Lab notebook: a two-helix minibinder against a response regulator domain

Target, Response regulatory domain-containing protein from unclassified Candidatus Omnitrophota (possibly one domain of it): MNKILVIDDDQDLAEIIKAVLEYVGYSVLVSHEAKDGIIKAKEQKPDLILLDIVLPGMDGPEATKILKSENITKDIPVIFLTGLVSNEDTGSGLGSINIDGVEYQNIAKPFENEKLLEIIRSVLG
Starting binder, a minibinder of 66 residues: SDRLRRRLERIYRRFLERREEIREEMREERDGDGEVSEDLRRQLRRVNANIEILEDLIEDVDRDQQ

Predicted complex (target, then binder):
Amino acid sequence: MNKILVIDDDQDLAEIIKAVLEYVGYSVLVSHEAKDGIIKAKEQKPDLILLDIVLPGMDGPEATKILKSENITKDIPVIFLTGLVSNEDTGSGLGSINIDGVEYQNIAKPFENEKLLEIIRSVLG
Amino acid sequence: SDRLRRRLERIYRRFLERREEIREEMREERDGDGEVSEDLRRQLRRVNANIEILEDLIEDVDRDQQ
Repeated sequence: MNKILVIDDDQDLAEIIKAVLEYVGYSVLVSHEAKDGIIKAKEQKPDLILLDIVLPGMDGPEATKILKSENITKDIPVIFLTGLVSNEDTGSGLGSINIDGVEYQNIAKPFENEKLLEIIRSVLG
Repeated sequence: SDRLRRRLERIYRRFLERREEIREEMREERDGDGEVSEDLRRQLRRVNANIEILEDLIEDVDRDQQ
């Protein structure tokens, strides 16, 4: 059973994502802070991390740099969750996130559940 | 999936209640001759986005049970 770690300070959204993913058979861990999420990643070794870009304190890009700097977590794939940008239309906030020359997939909120699952399957196989 | 549907309905009802609470707070701020705070506007945007995601999920679950 694949294990997914969700890191998002929006507790209600995390509950929805957990319900969606558990419904299709994933094991789900939730963290509401980047530091706690990094600890869980090291301890529980999830197969994938869904990581909100905007977090209070340490943000998603900073957390990703830490995860990729450590042998125990560097190989865990990361998919970013991005918020709705008030002045952008569909397609203008294109979802590529670059951190230290590495491109990461992302999905905009609000998302369609089929799209979320499709992206996850493309990474986990 | 009936268990999932009931779980989603409970979450949905809670989100609707939270949205109405935010709207009531916004009405109180306007009635007090103040501007609605950016914090309340942000909370409303967040809960509305979450409601949209949840409605889509409930629709999918209902469709899968045909």

Every structure and outcome here is computed: each is a model's estimate of binding, and none is a laboratory measurement. Response regulator domains commonly serve in bacterial signalling, where an aspartate accepts a phosphoryl group.

The target site combines an acidic rim with greasy patches. Asp9 and Asp10 lie in a loop, and Asp12, Leu13, Glu15, Ile16, Ala19, Val20, Glu22 and Tyr23 follow along a helix. A second loop supplies Pro110, Phe111 and Glu112, with Asn113 and Glu114 just beyond it. The binder lays two helices across this surface. In helix 1, Leu4 rests on Tyr23, Arg7 pairs with Glu22, Arg14 with Asp12 and Glu15, and Arg18 with Asp12, while Phe15 covers Asp12 and Ile16. In helix 2, Arg46 pairs with Asp9 and Asp10, Asn50 hydrogen-bonds to Asp10, Ile53 sits on Pro110 and Phe111, and Leu57 touches Val20 and Asn113. Asp60 lies near Glu114, an unfavorable meeting of like charges. This starting design is the first baseline.

Variant 1. The substitutions are L4Y, near the start of helix 1, and A49S, in helix 2. Together they are predicted to strengthen binding by a large margin, and both carry forward into the baseline. Leu4 touches the target's Tyr23; Tyr4 reaches Val20 as well. Position 49 lies only lightly against Pro110 before and after. Arg14 loses its salt bridge with Asp12, so not every change is a gain. The larger aromatic side chain probably suits this greasy corner, though the pair is not separated.

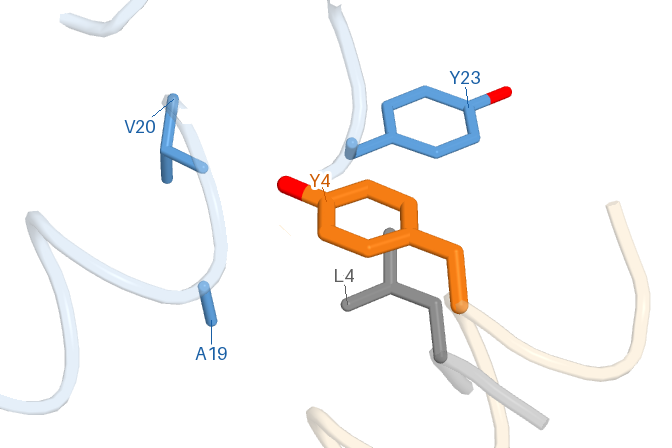
Close-up of L4Y, with the old side chain gray, the new one orange and the target's Ala19, Val20 and Tyr23 blue. These views use one predicted model apiece and draw its polar contacts as dashes; the text follows the consensus of the predictions, so the two can differ.

Variant 2. R18M falls late in helix 1 and I53E in the middle of helix 2. The model rates this variant much less likely to bind, and the baseline stands. In the baseline, Arg18 forms a salt bridge with the target's Asp12, and Ile53 covers Pro110 and Phe111. Neither Met18 nor Glu53 is placed with any confidence. A likely reason is polarity: each substitution puts the wrong kind of side chain in its spot, uncharged beside an acid at 18 and charged against a greasy patch at 53.

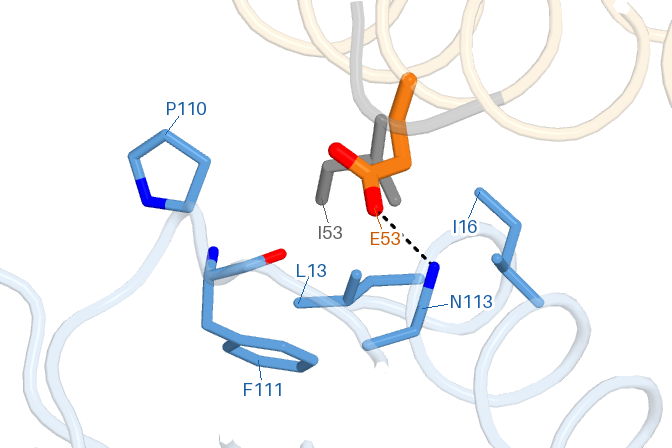
Close-up of I53E with the target's Leu13, Ile16, Pro110, Phe111 and Asn113.

Variant 3. Both substitutions, F15Y and R18H, are in helix 1, on the face turned toward Asp12. The calculation strongly disfavors them, and neither is kept. Tyr15 still lies on the target's Asp12 and Ile16, as Phe15 does, and adds a hydrogen bond to the backbone of Asp12. His18, however, only grazes Asp12, where Arg18 holds a salt bridge. Losing that charge pairing may account for part of the drop, but the share due to Tyr15 is unknown.

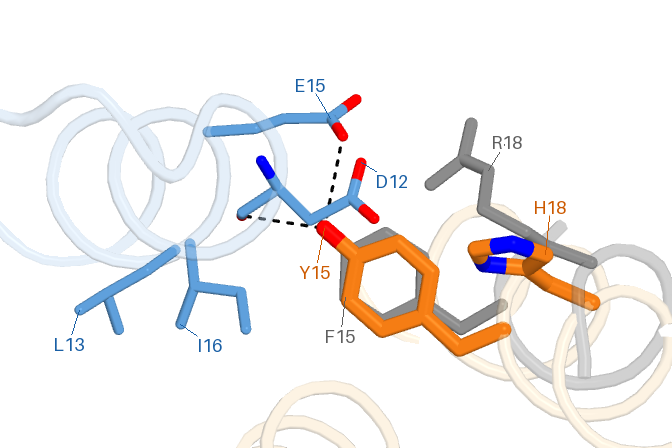
Close-up of F15Y and R18H with the target's Asp12, Leu13, Glu15 and Ile16.

Variant 4. S49D and I53V lie one turn apart in helix 2, near the target's Pro110. Predicted binding is essentially unchanged, so the baseline remains as it is. Asp49 settles more firmly against Pro110 than Ser49 does, and Val53 keeps the contacts of Ile53 with Pro110 and Phe111. Valine is smaller than isoleucine but just as nonpolar, which probably explains why it is tolerated here.

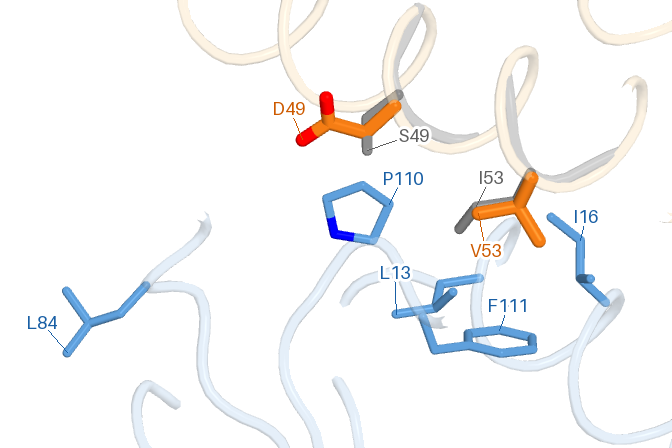
Close-up of I53V and S49D with the target's Leu13, Ile16, Leu84, Pro110 and Phe111.

Variant 5. Helix 2 takes N50S and L54R, on the stretch facing the target's Leu13 and Ile16. By the model, this variant is far less likely to bind, and it is set aside. Asn50 hydrogen-bonds to Asp10 and touches Leu13 and Ile16, while Leu54 rests on Ile16. Neither replacement has a reliable modelled position. Arginine's charge is probably a poor match for greasy Ile16, but the loss of Asn50 comes at the same time.

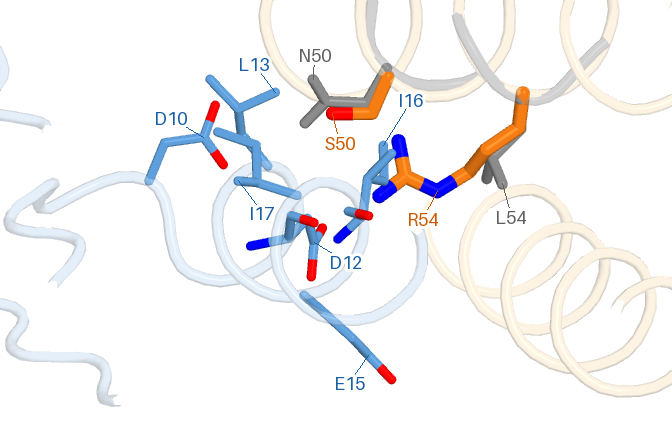
Close-up of N50S and L54R, the variant laid onto the earlier design's pose, with the target's Asp10, Asp12, Leu13, Glu15, Ile16 and Ile17.

Variant 6. F15Y returns, now joined by N50K in helix 2. The pair is predicted to weaken binding greatly, and the baseline does not move. The new side chains make apparently good contacts: Tyr15 hydrogen-bonds to the target's Asp12, and Lys50 forms a salt bridge with Asp10 while keeping Leu13 and Ile16. The losses are elsewhere. Tyr15 gives up Ile16, Arg46 loses its salt bridge with Asp9 and its contact with Asp10, and Ile53 slips off Phe111. Lys50 may crowd Arg46, since both are positive and reach for the same acids.

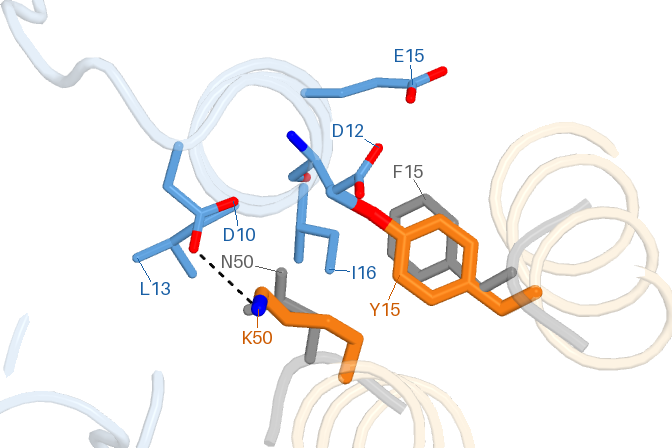
Close-up of N50K and F15Y with the target's Asp10, Asp12, Leu13, Glu15 and Ile16.

Variant 7. N50S appears again, this time with L57S, further along helix 2. The calculation disfavors the combination by a wide margin, leaving the baseline in place. Ser50 retains only glancing contact with the target's Asp10, Leu13 and Ile16, and the hydrogen bond of Asn50 to Asp10 is gone. Ser57 trades Leu57's contacts with Val20 and Asn113 for a hydrogen bond to Asn113. Serine at 50 is probably too short to do the work of asparagine, though L57S may share the blame.

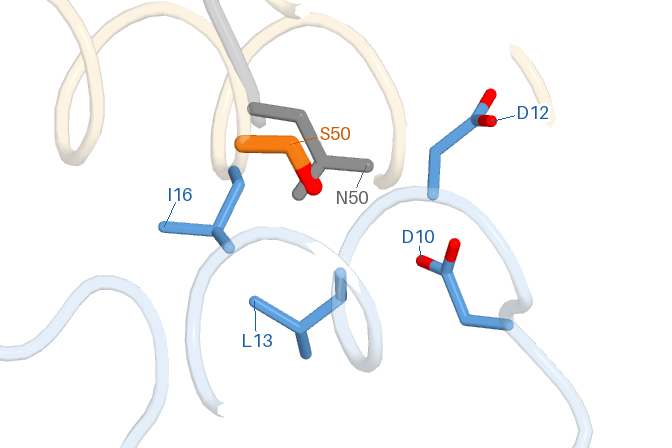
Close-up of N50S with the target's Asp10, Asp12, Leu13 and Ile16.

Variant 8. S1D changes the loop at the very start of the binder, and I11V changes the middle of helix 1. Predicted binding drops sharply, and neither substitution is adopted. Val11 still lies on the target's Glu15, just as Ile11 does. At position 1, the backbone hydrogen bond from Ser1 to Tyr23 disappears, and Asp1 only brushes that residue. This is the one clear loss, yet it seems small beside so large a fall; the contacts leave much of the result unexplained.

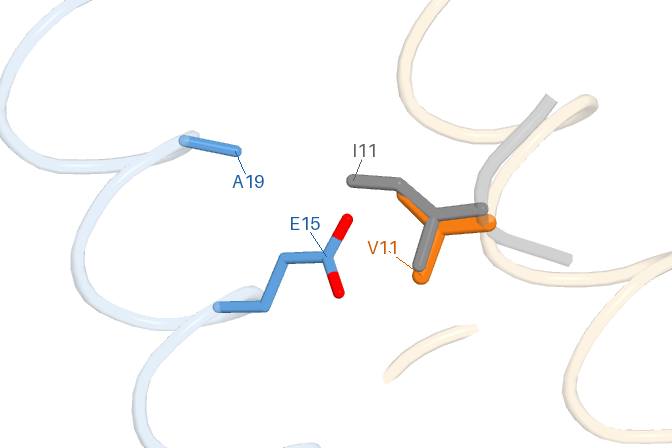
Close-up of I11V with the target's Glu15 and Ala19.

Variant 9. S1V and R7N alter the first loop and the early part of helix 1. The model finds this variant much less likely to bind, so the baseline holds. Val1, like Asp1, loses the backbone hydrogen bond to the target's Tyr23. Arg7 rests on Ala19 and pairs with Glu22; Asn7 scarcely meets Ala19 and makes no salt bridge. Tyr4 gains contact with Ala19, evidently not enough to compensate. Asparagine carries no charge, so the lost pairing with Glu22 is a plausible contributor.

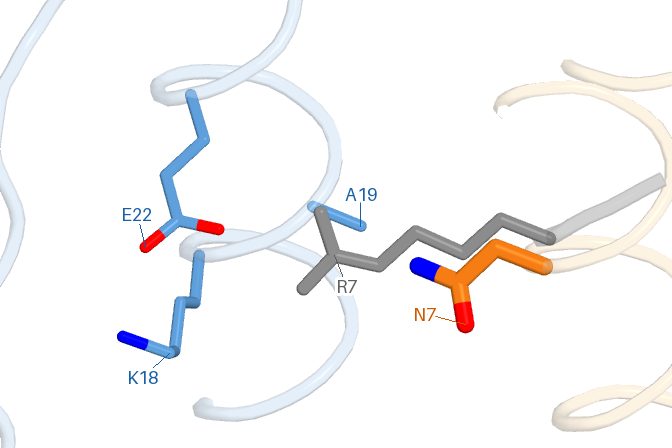
Close-up of R7N with the target's Lys18, Ala19 and Glu22.

Variant 10. One substitution falls in each helix: F15I in helix 1 and L57A in helix 2. The pair is predicted to strengthen binding, a plain gain, and both join the baseline. Ile15 keeps the contacts of Phe15 with the target's Asp12 and Ile16, suggesting that a nonpolar side chain suffices there without an aromatic ring. Ala57 nearly gives up Val20 and Asn113. Elsewhere, Tyr4 gains Ala19, Arg14 regains its salt bridge with Asp12, and Ser49 sits more firmly on Pro110, while Asn50 loses Ile16. Which substitution drives the gain is not resolved.

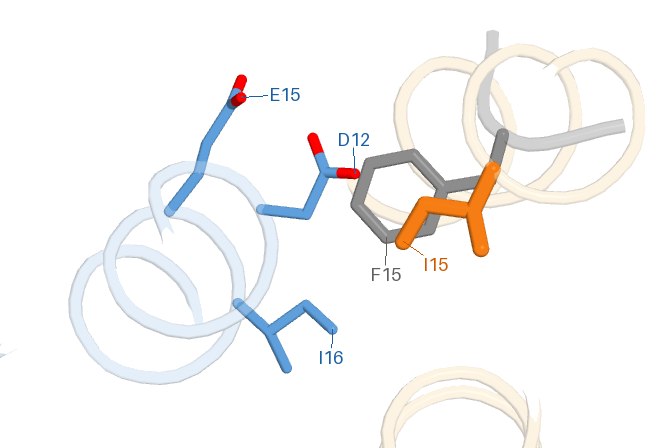
Close-up of F15I with the target's Asp12, Glu15 and Ile16.

Variant 11. R18K is in helix 1 and D56S in helix 2, facing the target's Glu112 and Asn113. The calculation sees no real difference, and the baseline is retained. Lys18 preserves the salt bridge with Asp12, as expected of another positive side chain. Asp56 touches Glu112 and hydrogen-bonds to Asn113, including its backbone; Ser56 has only faint contact with either. Asn50 picks up Ile16, while Ile15 lets it go. The polar contacts of Asp56 therefore look less important than their number suggests.

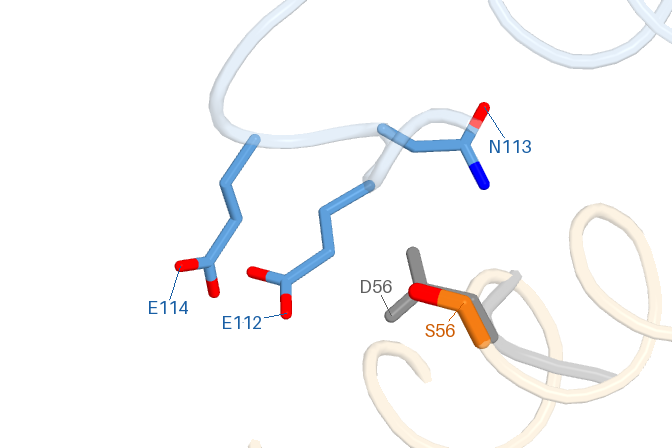
Close-up of D56S with the target's Glu112, Asn113 and Glu114.

Variant 12. D56S recurs beside L54V, two positions earlier in helix 2. Again the prediction is level with the baseline, which is unchanged. Val54 still covers the target's Ile16, as Leu54 does, while Ser56 again loses the hydrogen bonds to Asn113 and most of the contact with Glu112. Position 54 probably accepts valine because it remains nonpolar against a nonpolar partner.

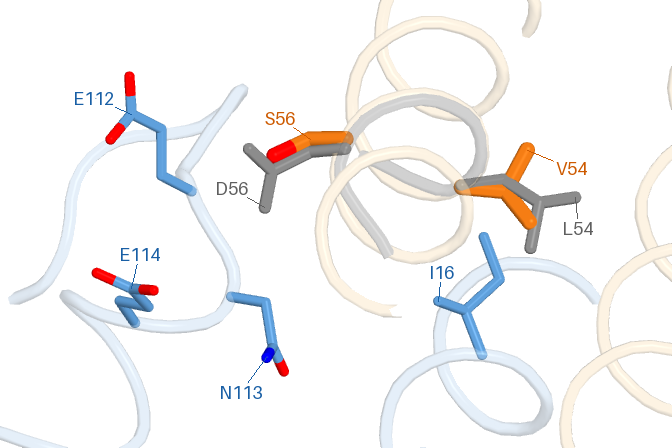
Close-up of D56S and L54V with the target's Ile16, Glu112, Asn113 and Glu114.

Variant 13. R18K comes back, paired with I53T in helix 2. By the model, this variant is about as likely to bind as the baseline, and the substitutions are not carried on. Lys18 once more keeps the salt bridge with the target's Asp12. Thr53 loses Pro110 but stays on Phe111 and adds a side-chain hydrogen bond to the backbone of Phe111; the backbone hydrogen bond from position 53 to Asn113 survives. That added bond may offset the smaller greasy contact.

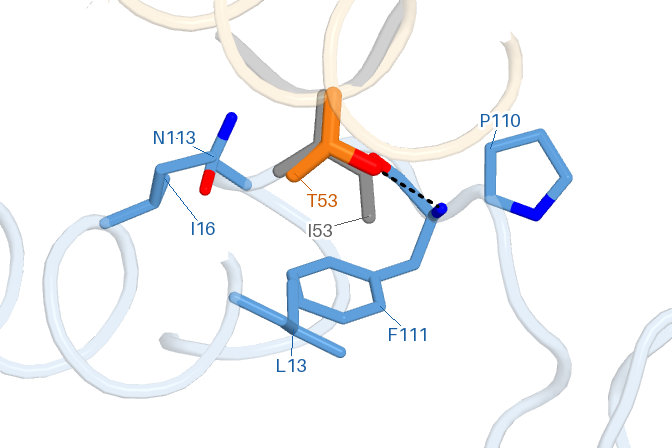
Close-up of I53T with the target's Leu13, Ile16, Pro110, Phe111 and Asn113.

Variant 14. S1L sits in the opening loop and N50M in helix 2. They are predicted to weaken binding severely, and the baseline stays. Leu1 leans on the target's Tyr23 but lacks the backbone hydrogen bond that Ser1 makes. Met50 spreads over Asp10, Asp12, Leu13 and Ile16, and Arg18 gains a salt bridge with Asp10. More contact does not mean a better prediction here. Methionine cannot replace Asn50's hydrogen bond to Asp10, a probable weakness in such acidic surroundings.

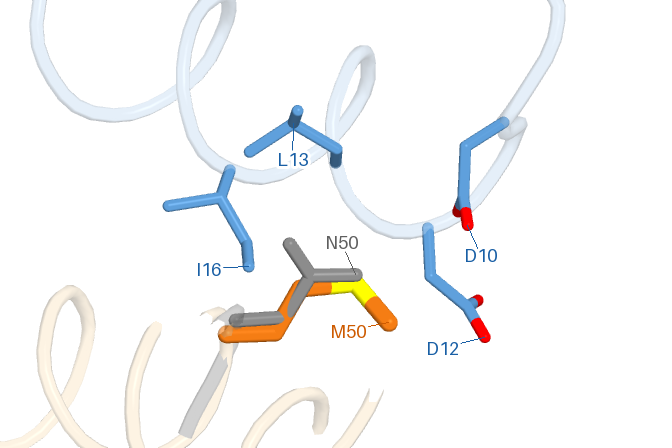
Close-up of N50M with the target's Asp10, Asp12, Leu13 and Ile16.

Variant 15. I15R places a charge in helix 1, and D56L removes one from helix 2. The calculation disfavors this variant, less drastically than some others, and the baseline persists. Arg15 forms a salt bridge with the target's Asp12 but leaves Ile16, while Arg14 and Arg18 both lose their own salt bridges with Asp12. Leu56 still touches Glu112 but cannot hydrogen-bond to Asn113, and Ile53's backbone hydrogen bond to Asn113 is lost too. Asn50 regains Ile16. A third arginine probably competes for an acid that is already well served.

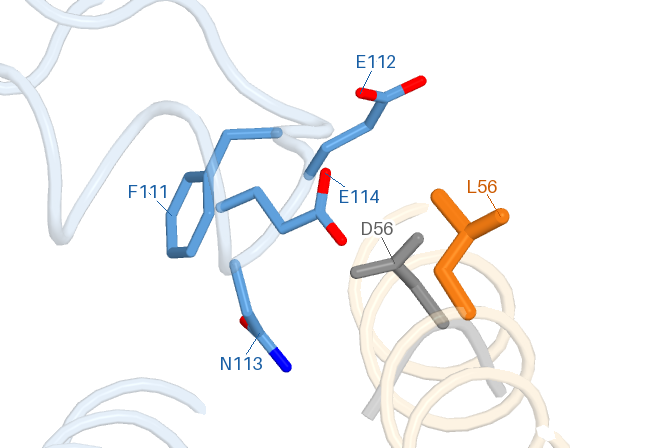
Close-up of D56L with the target's Phe111, Glu112, Asn113 and Glu114.

Variant 16. I53T appears once more, with Q65M near the far end of helix 2. Predicted binding matches the baseline closely, and neither substitution is taken up. Thr53 repeats its earlier pattern, giving up the target's Pro110, keeping Phe111 and hydrogen-bonding to the backbone of Phe111. Position 65 has no lasting contact with the target as either glutamine or methionine, which fits the absence of a visible effect.

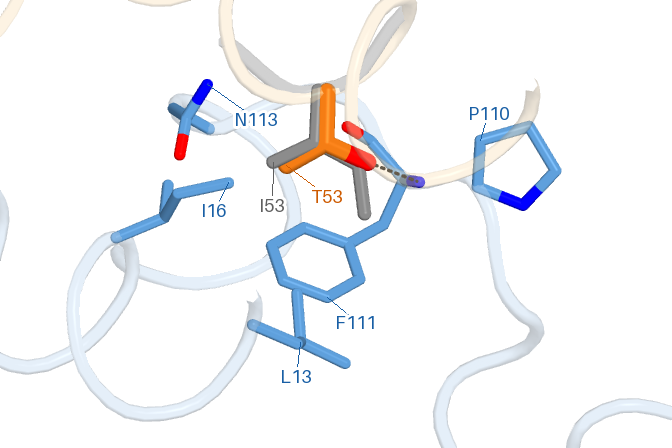
Close-up of I53T with the target's Leu13, Ile16, Pro110, Phe111 and Asn113.

The best design overall is therefore the baseline set by variant 10, which carries L4Y, F15I, A49S and L57A. It is predicted to bind far better than the starting design, and its modelled interface is confident.

Final binder: SDRYRRRLERIYRRILERREEIREEMREERDGDGEVSEDLRRQLRRVNSNIEILEDAIEDVDRDQQ

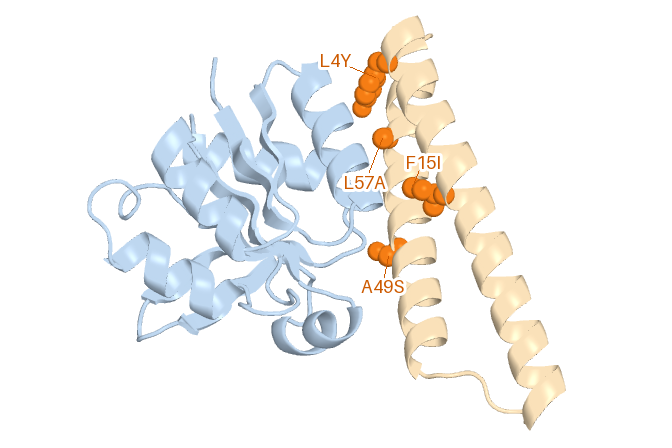
The whole final complex, with the target pale blue, the binder pale orange and the side chains that differ from the start shown as orange spheres.

What this target wants from a binder, as far as these predictions go, is positive charge for its acids and nonpolar side chains for the patches between them. At position 18, lysine serves as well as arginine beside Asp12, whereas histidine and methionine appear only in variants that fall badly. Arg7, facing Glu22, also seems worth keeping, though its only replacement came with a change at position 1. Arg14 and Arg46 meet acids too, but neither is ever substituted.

The greasy positions allow some choice. Tyrosine at 4 accompanies the largest gain, beside Val20 and Tyr23. Isoleucine at 15 belongs to an improved pair, while tyrosine and arginine there appear only in weaker variants. Position 53 accepts isoleucine, valine or threonine against Phe111, and position 54 accepts leucine or valine against Ile16; a charged side chain at either accompanies a steep predicted loss.

Asn50 deserves the most caution. Serine, lysine and methionine all coincide with large drops, although always alongside another substitution. Ser1 shows the same pattern: each replacement loses its backbone hydrogen bond to Tyr23, again never in isolation. Asp56 is more forgiving, since serine is tolerated, and leucine is seen only with I15R. At 57, alanine is compatible with the best prediction, so filling that spot is not essential.

The predictions favor keeping Asn50 and the positive charges, holding 15, 53 and 54 free of charge, and judging a new contact by what it displaces. An extra salt bridge or a wider footprint is no advantage if established partners let go.